Interviewer: What is the target, and where does the binder sit?

Designer: It is a gamma-glutamylcyclotransferase family protein from Pancrustacea, possibly a single domain. A helical minibinder of 63 residues lies across a site made of strands, loops and a helical stretch.

Interviewer: The target sequence is MFVFVYGTLKFGEPNHHWLTDPAHGFAKFVGEGTTKQLYPLVIASKYNIPFLLDSPRTGKHIRGEVYEIDDKMLANLDILEEYPKLYTRREEEIDLHCDNEGTSRVVQAVAYFLSNFQPTLLERPHLDCYQSEGTHNLPYIASEDDLADAKDI

The starting binder is SEREELLRRAAALAERLAAAPTSAVIRDIYDMDSEVSQAGQRGSKDAPEIIKRLKTIYKNYKQ

Here is the predicted structure of the unmutated complex.
């Protein structure tokens, strides 16, 4: 199965090691891609976490990465994302970036969404690409209890 | 040495990426990162330096 990652799990981002640790299962990079649907990607909570808001047709086409994963890796990603308590997940259409302009490829990949959120999150800047050390001046703050206080979202 | 070989592999990827940022080159960078990360989890002392080098190569490409 495929997963689409857009935040701290991306190559070069703070939680990427979840995907490379063989104790978590199998993951293999498939390609960079962009969501076909528009979504708001915002930085929120006191930990400056990237959230993909479950508000389709608003925001931007989100740039990220697609990995092929096994069931063990999916189970460990569900733990990290606190699915189903915090995040929901579903398959989304991802336009894979191809070298050959005549061969665009669309794949189905699981993505994690924040479906229950305060509407004021939609007022935050909508990103098309997350970087933990980006120009948004909101660096990621690592914590075991990243979203322990749900009222921040 | 193992360190020198890994650095040579990373440098070769950087040269390939600069010449043509194809999907194949980008995939090779990710595959090397995965290989080296797993070696680091098994105790390789060279892994942190090589992972940092691969991050820098990719970050420069994305700019």
């Amino acid at each position: 199965m495929f997963v689409f990652v857009y935040g701290t799990l991306k190559f070069g981002e703070p939680n990427h090691h979840w995907l490379t640790d063989p104790a978590h299962g199998f993951a293999k990079f498939v390609g960079e891609g962009t969501t076909k649907q528009l979504y708001p990607l915002v930085i929120a909570s006191k930990y400056n976490i990237p959230f993909l808001l479950d508000s389709p047709r608003t925001g931007k086409h989100i740039r990220g990465e697609v990995y092929e994963i096994d069931d063990k890796m999916l189970a460990n990603l569900d733990i990290l994302e606190e699915y189903p308590k915090l995040y929901t997940r579903r398959e989304e259409e991802i336009d894979l970036h191809c070298d050959n302009e005549g061969t665009s490829r669309v794949v189905q990949a699981v993505a994690y969404f924040l479906s229950n959120f305060q509407p004021t999150l939609l007022e935050r800047p909508h990103l098309d690409c997350y970087q933990s050390e980006g120009t948004h001046n909101l660096p990621y703050i690592a914590s075991e209890d990243d979203l322990a206080d749900a009222k921040d979202i | 040495s193992e360190r020198e070989e890994l650095l040579r592999r990373a440098a070769a990827l950087a040269e390939r990426l600069a010449a043509a940022p194809t999907s194949a080159v980008i995939r090779d960078i990710y595959d090397m990162d995965s290989e080296v990360s797993q070696a680091g989890q098994r105790g390789s002392k060279d892994a942190p330096e090589i992972i940092k080098r691969l991050k820098t190569i990719y970050k420069n490409y994305k700019q």

What kind of evidence do we have?

Designer: All structures and outcomes here come from computer predictions, and none from experiment. In the starting model, the binder's second helix runs along the target's Phe11, Phe29 and Thr20 to Pro22, while its third helix meets Phe11, Gly12 and Glu32. Each variant is compared with the parent sequence, meaning the best design up to that point.

Interviewer: What does Tyr30 to Arg do in the binder?

Designer: It is predicted to be harmful. Tyr30, in the second helix, rests against the target's Phe11, Phe29, Glu65 and Tyr67 and hydrogen bonds to Glu65. With arginine, the binder cannot be placed reliably. A flexible, charged chain is probably a poor replacement for a ring among these aromatics.

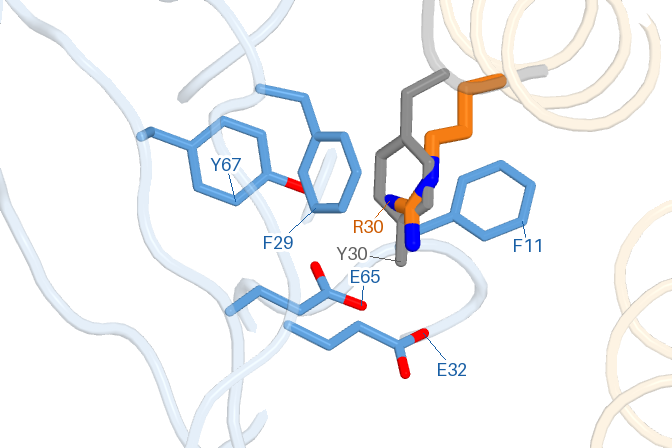
Tyr30 to Arg near the target's Phe11, Phe29, Glu65 and Tyr67, with the old side chain gray, the new one orange and target residues blue. Only one of the repeated predictions is pictured each time, with dashes for its possible hydrogen bonds; only those that persist from model to model count as bonds in the text.

Interviewer: And Gln41 to Leu, further along that helix?

Designer: The substitution is predicted to be neutral. Glutamine lies against the target's Asp21, and leucine also reaches Pro22, to no clear benefit. The parent sequence keeps Gln41.

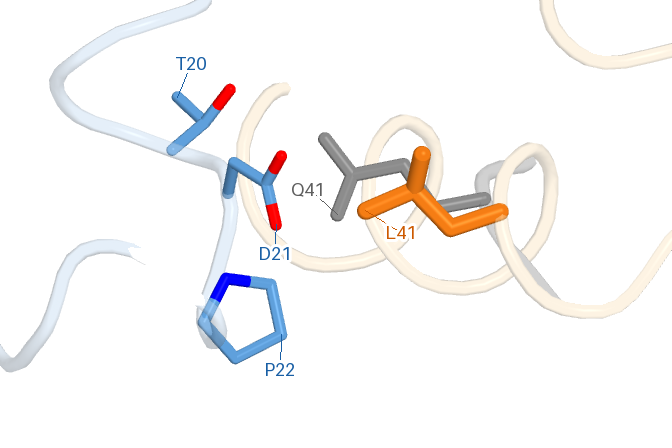
Gln41 to Leu beside the target's Thr20, Asp21 and Pro22.

Interviewer: What about Ser1 to Asn, Thr22 to Asp and Tyr30 to Phe together?

Designer: Computed binding goes up, and all three enter the parent sequence. Position 1 has no lasting contact either way. Loop residue Thr22 only grazes the target's Asp99, and aspartate puts a like charge near it. Phe30 stays against Phe11, Phe29 and Glu65, giving up the hydrogen bond and the Tyr67 contact. The hydroxyl seems dispensable, but no single substitution can take the credit.

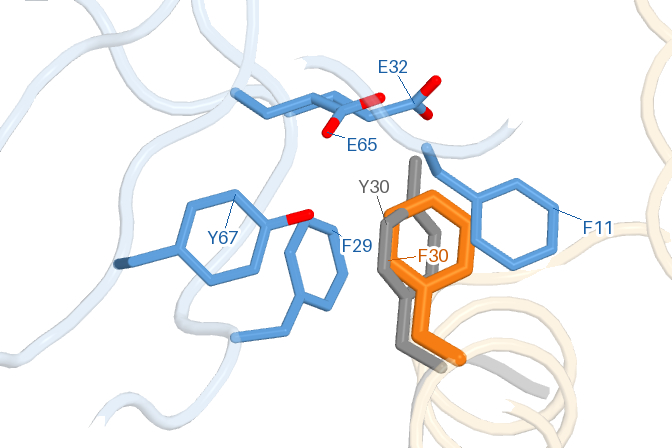
Tyr30 to Phe among the target's Phe11, Phe29, Glu65 and Tyr67.

Interviewer: How does Asp33 to His fare?

Designer: It is predicted to be strongly beneficial and is carried forward. Both residues meet the target's Phe11 from the second helix, and a polar ring plausibly suits that aromatic neighbour better than a carboxylate. Elsewhere, the binder's Gln38 gains a hydrogen bond to the target's Thr20 backbone, while its Ile29 eases off Phe11.

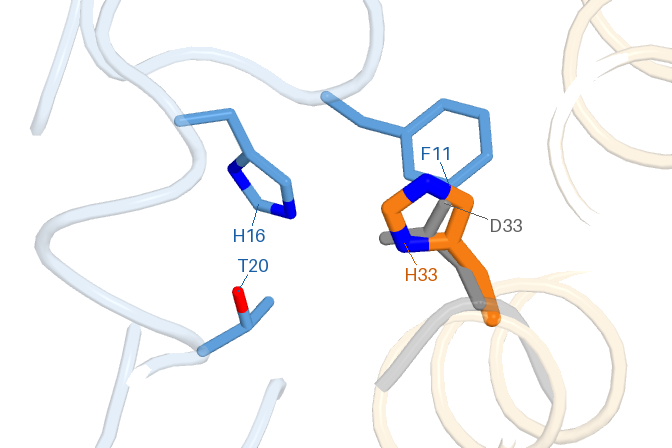
Asp33 to His near the target's Phe11, His16 and Thr20.

Interviewer: And His33 to Leu?

Designer: Computed binding goes down sharply. Leucine still touches the target's Phe11, and the binder's Ile29 and Phe30 pick up Phe11 and Tyr67 respectively. Those contacts don't explain the loss, though hydrophobicity alone appears insufficient at position 33.

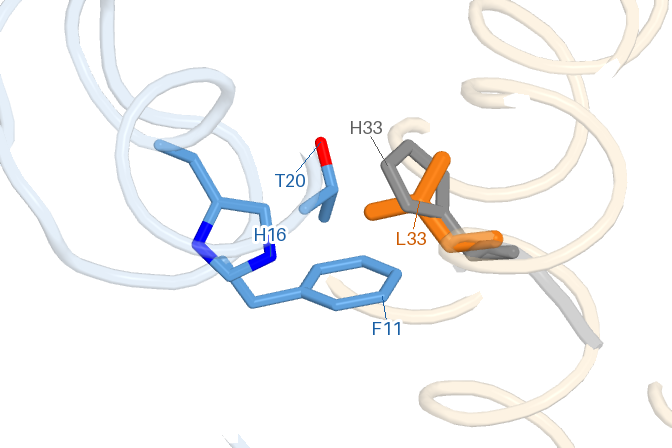
His33 to Leu near the target's Phe11, His16 and Thr20.

Interviewer: What happens with Tyr58 to Phe, in the third helix?

Designer: This is predicted to be harmless, though no improvement, so Tyr58 stays. The ring remains on the target's Phe11 while the hydrogen bond to Glu32 disappears, suggesting that the hydroxyl adds little.

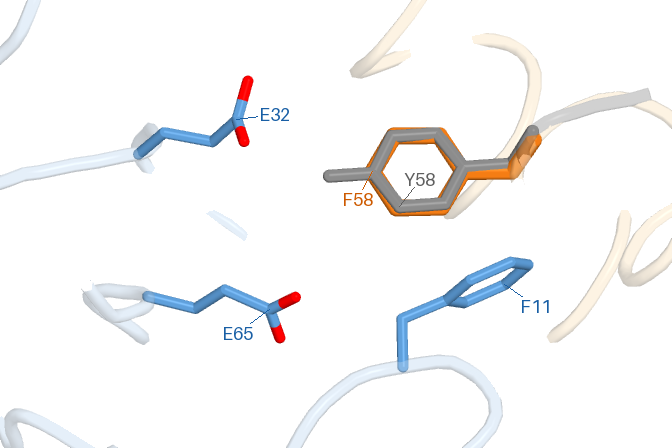
Tyr58 to Phe beside the target's Phe11, Glu32 and Glu65.

Interviewer: What about Gln38 to Asn?

Designer: That is predicted to be deleterious. Asparagine keeps contact with the target's Pro22 but, one carbon shorter, apparently cannot reach the Thr20 backbone. New hydrogen bonds form elsewhere, while the salt bridge between the binder's Asp31 and the target's Lys28 is lost.

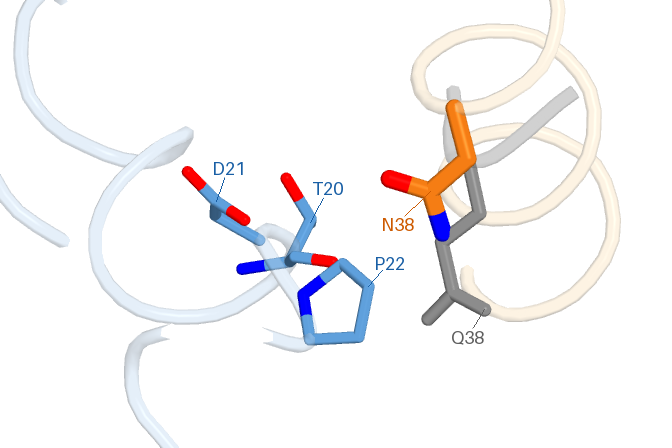
Gln38 to Asn beside the target's Thr20, Asp21 and Pro22.

Interviewer: And Lys55 to Asp?

Designer: Computed binding holds roughly level, and Lys55 is retained. From the third helix, lysine leans on the target's Gly12, whereas the short aspartate only brushes Gly12 and Phe11. A positive charge does not seem necessary here.

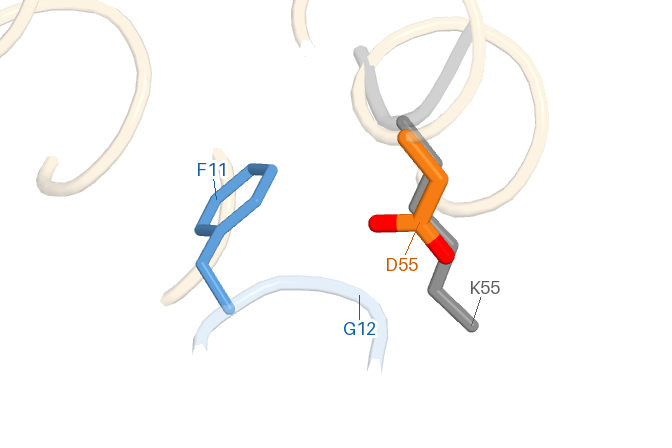
Lys55 to Asp near the target's Phe11 and Gly12.

Interviewer: How about Gln38 to His?

Designer: The prediction is that it is harmful. Histidine also keeps the target's Pro22 and misses the Thr20 backbone, perhaps because its rigid ring cannot aim a donor there. A salt bridge from the binder's Lys59 to the target's Glu133 does not make up the difference.

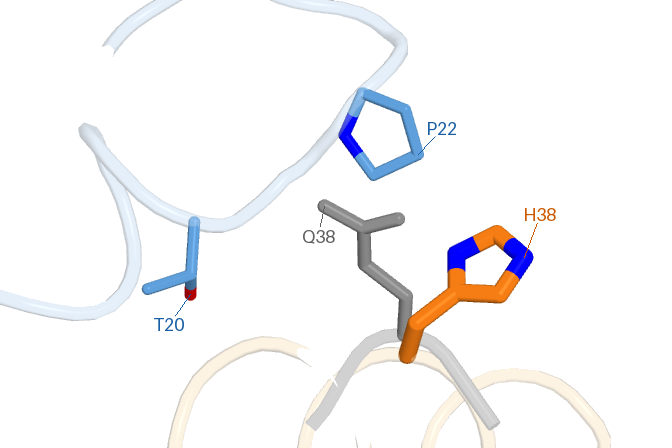
Gln38 to His beside the target's Thr20 and Pro22.

Interviewer: What does Phe30 to Leu do?

Designer: It is predicted to be very harmful. Phenylalanine nestles against the target's Phe11, Phe29 and Glu65, but leucine leaves the model with no dependable binding position. Although hydrophobic, it lacks the broad, flat face this patch seems to favor.

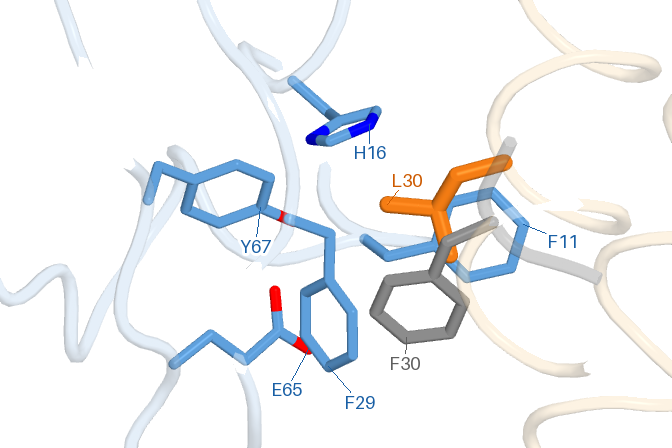
Phe30 to Leu among the target's Phe11, Phe29, Glu65 and Tyr67.

Interviewer: And Ser23 to His, Phe30 to Ile and Ser34 to Thr in one variant?

Designer: Together they send computed binding far down. His23 keeps the backbone hydrogen bond to the target's Asp99 but trades serine's other bond to Asp99 for one to the Val30 backbone. Ile30 touches Phe11 and Phe29 but loses Glu65, and Thr34, like serine, hardly meets Thr20. Losing the ring at 30 is a plausible cause, but the effects cannot be separated.

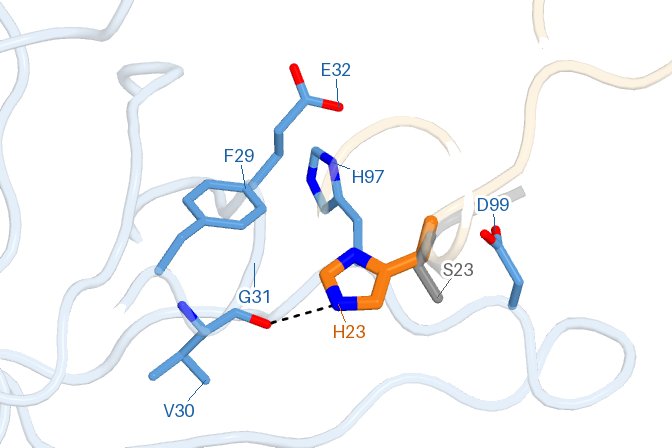
Ser23 to His near the target's Phe29, Val30 and Asp99.

Interviewer: What about His33 to Phe?

Designer: It is predicted to be strongly deleterious. Phenylalanine keeps the target's Phe11 and adds His16 and Thr20, so more contact is not necessarily better. Since aspartate, leucine and phenylalanine all trail histidine, I infer that this spot prefers a compact, polar ring.

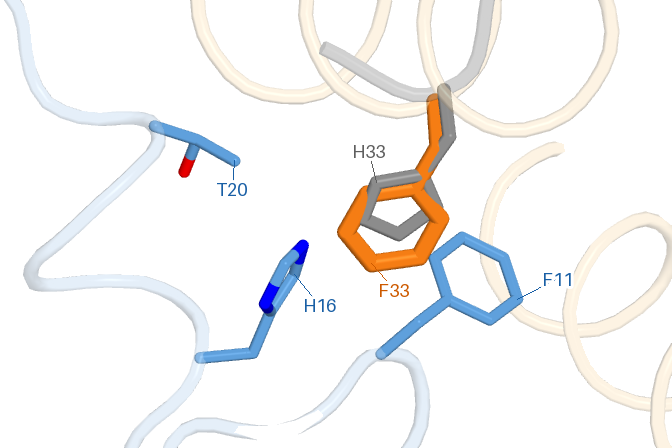
His33 to Phe near the target's Phe11, His16 and Thr20.

Interviewer: And Gln38 to Leu?

Designer: Computed binding goes down. Leucine cannot hydrogen bond through its side chain and holds on to neither Thr20 nor Pro22 of the target. The Lys28 salt bridge also goes, amid other rearrangements. Each replacement for Gln38 loses the Thr20 backbone bond, which suggests that it matters.

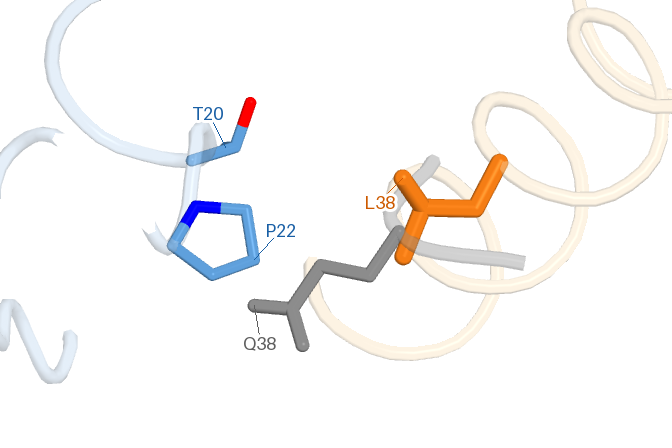
Gln38 to Leu beside the target's Thr20 and Pro22.

Interviewer: How does Ser34 to Asn fare on its own?

Designer: Very harmful is the prediction. Serine, in the second helix, skims the target's Thr20, while asparagine presses against it. The binder's Arg27 loses its hydrogen bond to the target's Val30 backbone, and its Asp31 loses Lys28. The larger side chain may nudge the helix out of place.

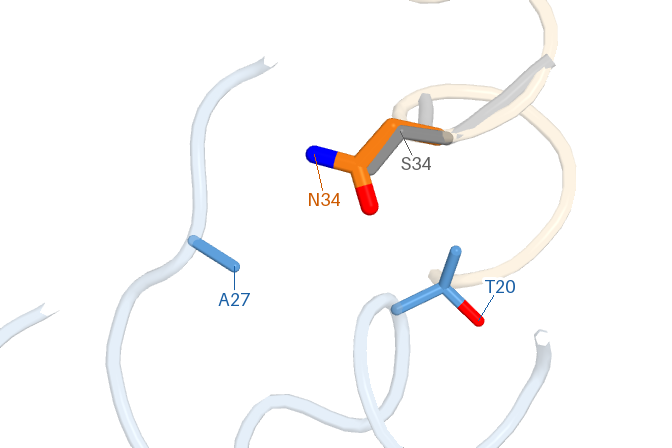
Ser34 to Asn near the target's Thr20 and Ala27.

Interviewer: What about Ile29 to Val?

Designer: This substitution is predicted to be deleterious. Both residues make only glancing contact with the target's Phe11, and the binder even gains contacts elsewhere, so the interface offers no clear explanation. Valine's weaker preference for helices might contribute.

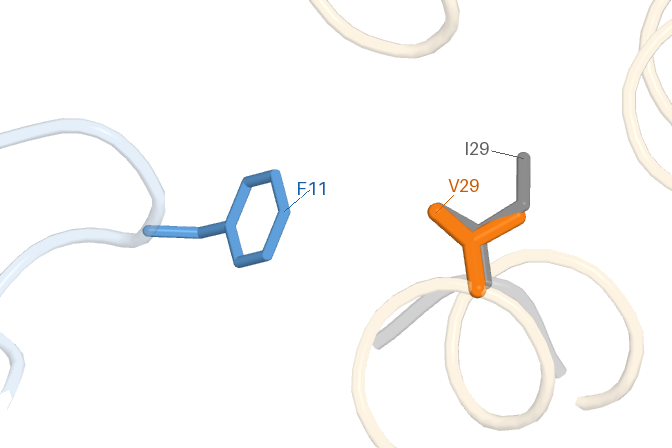
Ile29 to Val beside the target's Phe11.

Interviewer: And Gln41 to Leu in the current parent sequence?

Designer: Here it is predicted to be helpful, and Leu41 is adopted. Both side chains lie against the target's Asp21, so the contacts don't account for the gain. The same substitution is neutral in the starting binder, suggesting that its value depends on the rest of the sequence.

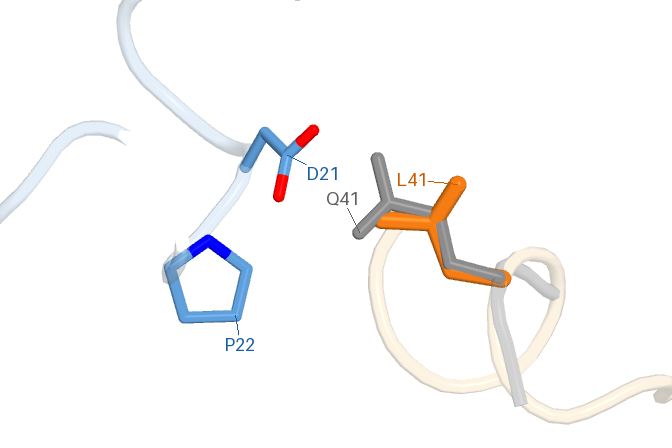
Gln41 to Leu beside the target's Asp21 and Pro22.

Interviewer: What happens with Phe30 to Arg?

Designer: Computed binding goes down steeply. In place of the ring's contacts with the target's Phe11, Phe29 and Glu65, there is again no trustworthy docked arrangement. The chance of pairing with Glu65 apparently cannot replace aromatic packing.

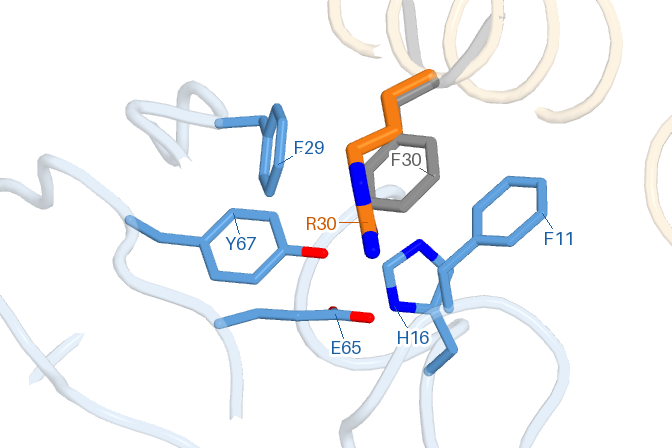
Phe30 to Arg, overlaid on the earlier design's pose, among the target's Phe11, Phe29, Glu65 and Tyr67.

Interviewer: And Tyr58 to Arg?

Designer: It is predicted to be highly deleterious. Arginine still touches the target's Phe11 and forms a salt bridge with Glu32, but the binder's Lys62 loses its own bridge to Glu32. The two positive side chains may compete, and since phenylalanine is tolerated, the missing ring probably matters too.

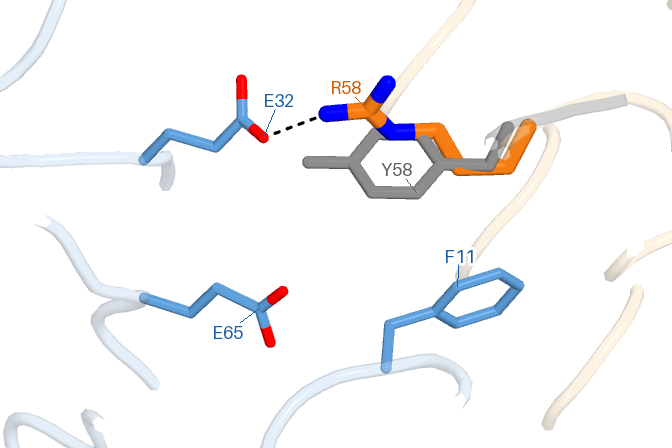
Tyr58 to Arg beside the target's Phe11, Glu32 and Glu65.

Interviewer: What does Lys55 to Glu do?

Designer: Computed binding goes up, and Glu55 joins the parent sequence. Lysine contacts the target's Gly12, while glutamate settles against both Gly12 and Phe11. Aspartate carries the same charge and is neutral in effect in an earlier parent sequence, so glutamate's extra reach may be what counts.

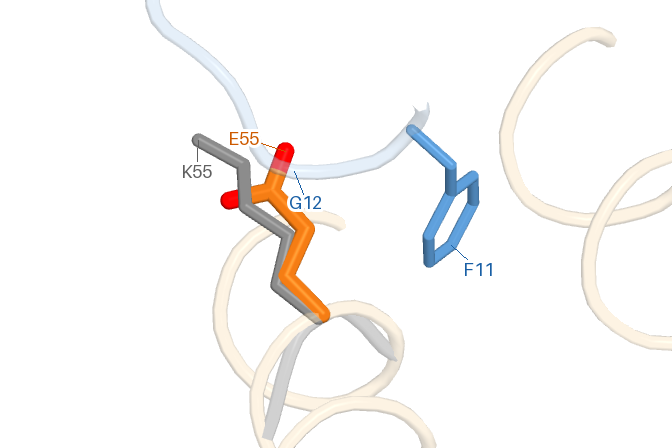
Lys55 to Glu near the target's Phe11 and Gly12.

Interviewer: Which design comes out best overall?

Designer: The one carrying Asn1, Asp22, Phe30, His33, Leu41 and Glu55. Its predicted binding is far better than the starting binder's, and its interface is modelled with confidence.

Its sequence is NEREELLRRAAALAERLAAAPDSAVIRDIFDMHSEVSQAGLRGSKDAPEIIKRLETIYKNYKQ

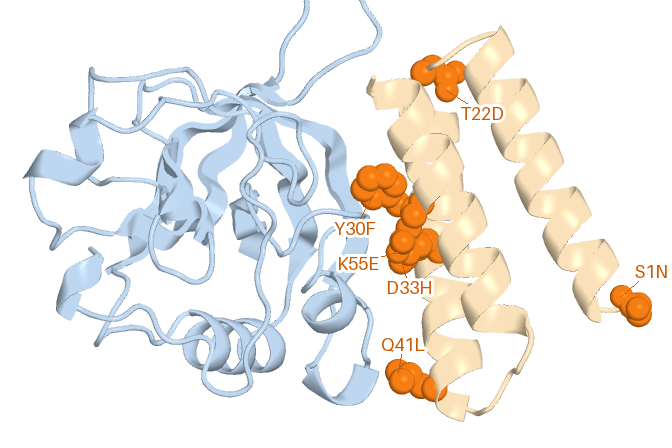
The whole final complex, with the target pale blue, the binder pale orange and side chains that differ from the start as orange spheres.

Interviewer: So what does this target want from a binder?

Designer: The predictions favor rings around the target's Phe11: an aromatic at binder position 30 that also covers Phe29, histidine at 33, and tyrosine or phenylalanine at 58. They favor glutamine at 38 to reach the Thr20 backbone, a small serine at 34, and isoleucine over valine at 29. Leu41 against the target's Asp21 and Glu55 against its Phe11 and Gly12 help in the later designs. The binder's Ser23, Asp31 and Lys62 supply polar links to Asp99, Lys28 and Glu32, though none is varied alone.

The predictions disfavor arginine at 30 or 58, an aliphatic side chain at 30, leucine or phenylalanine at 33, asparagine at 34, and replacements at 38 that give up the backbone hydrogen bond.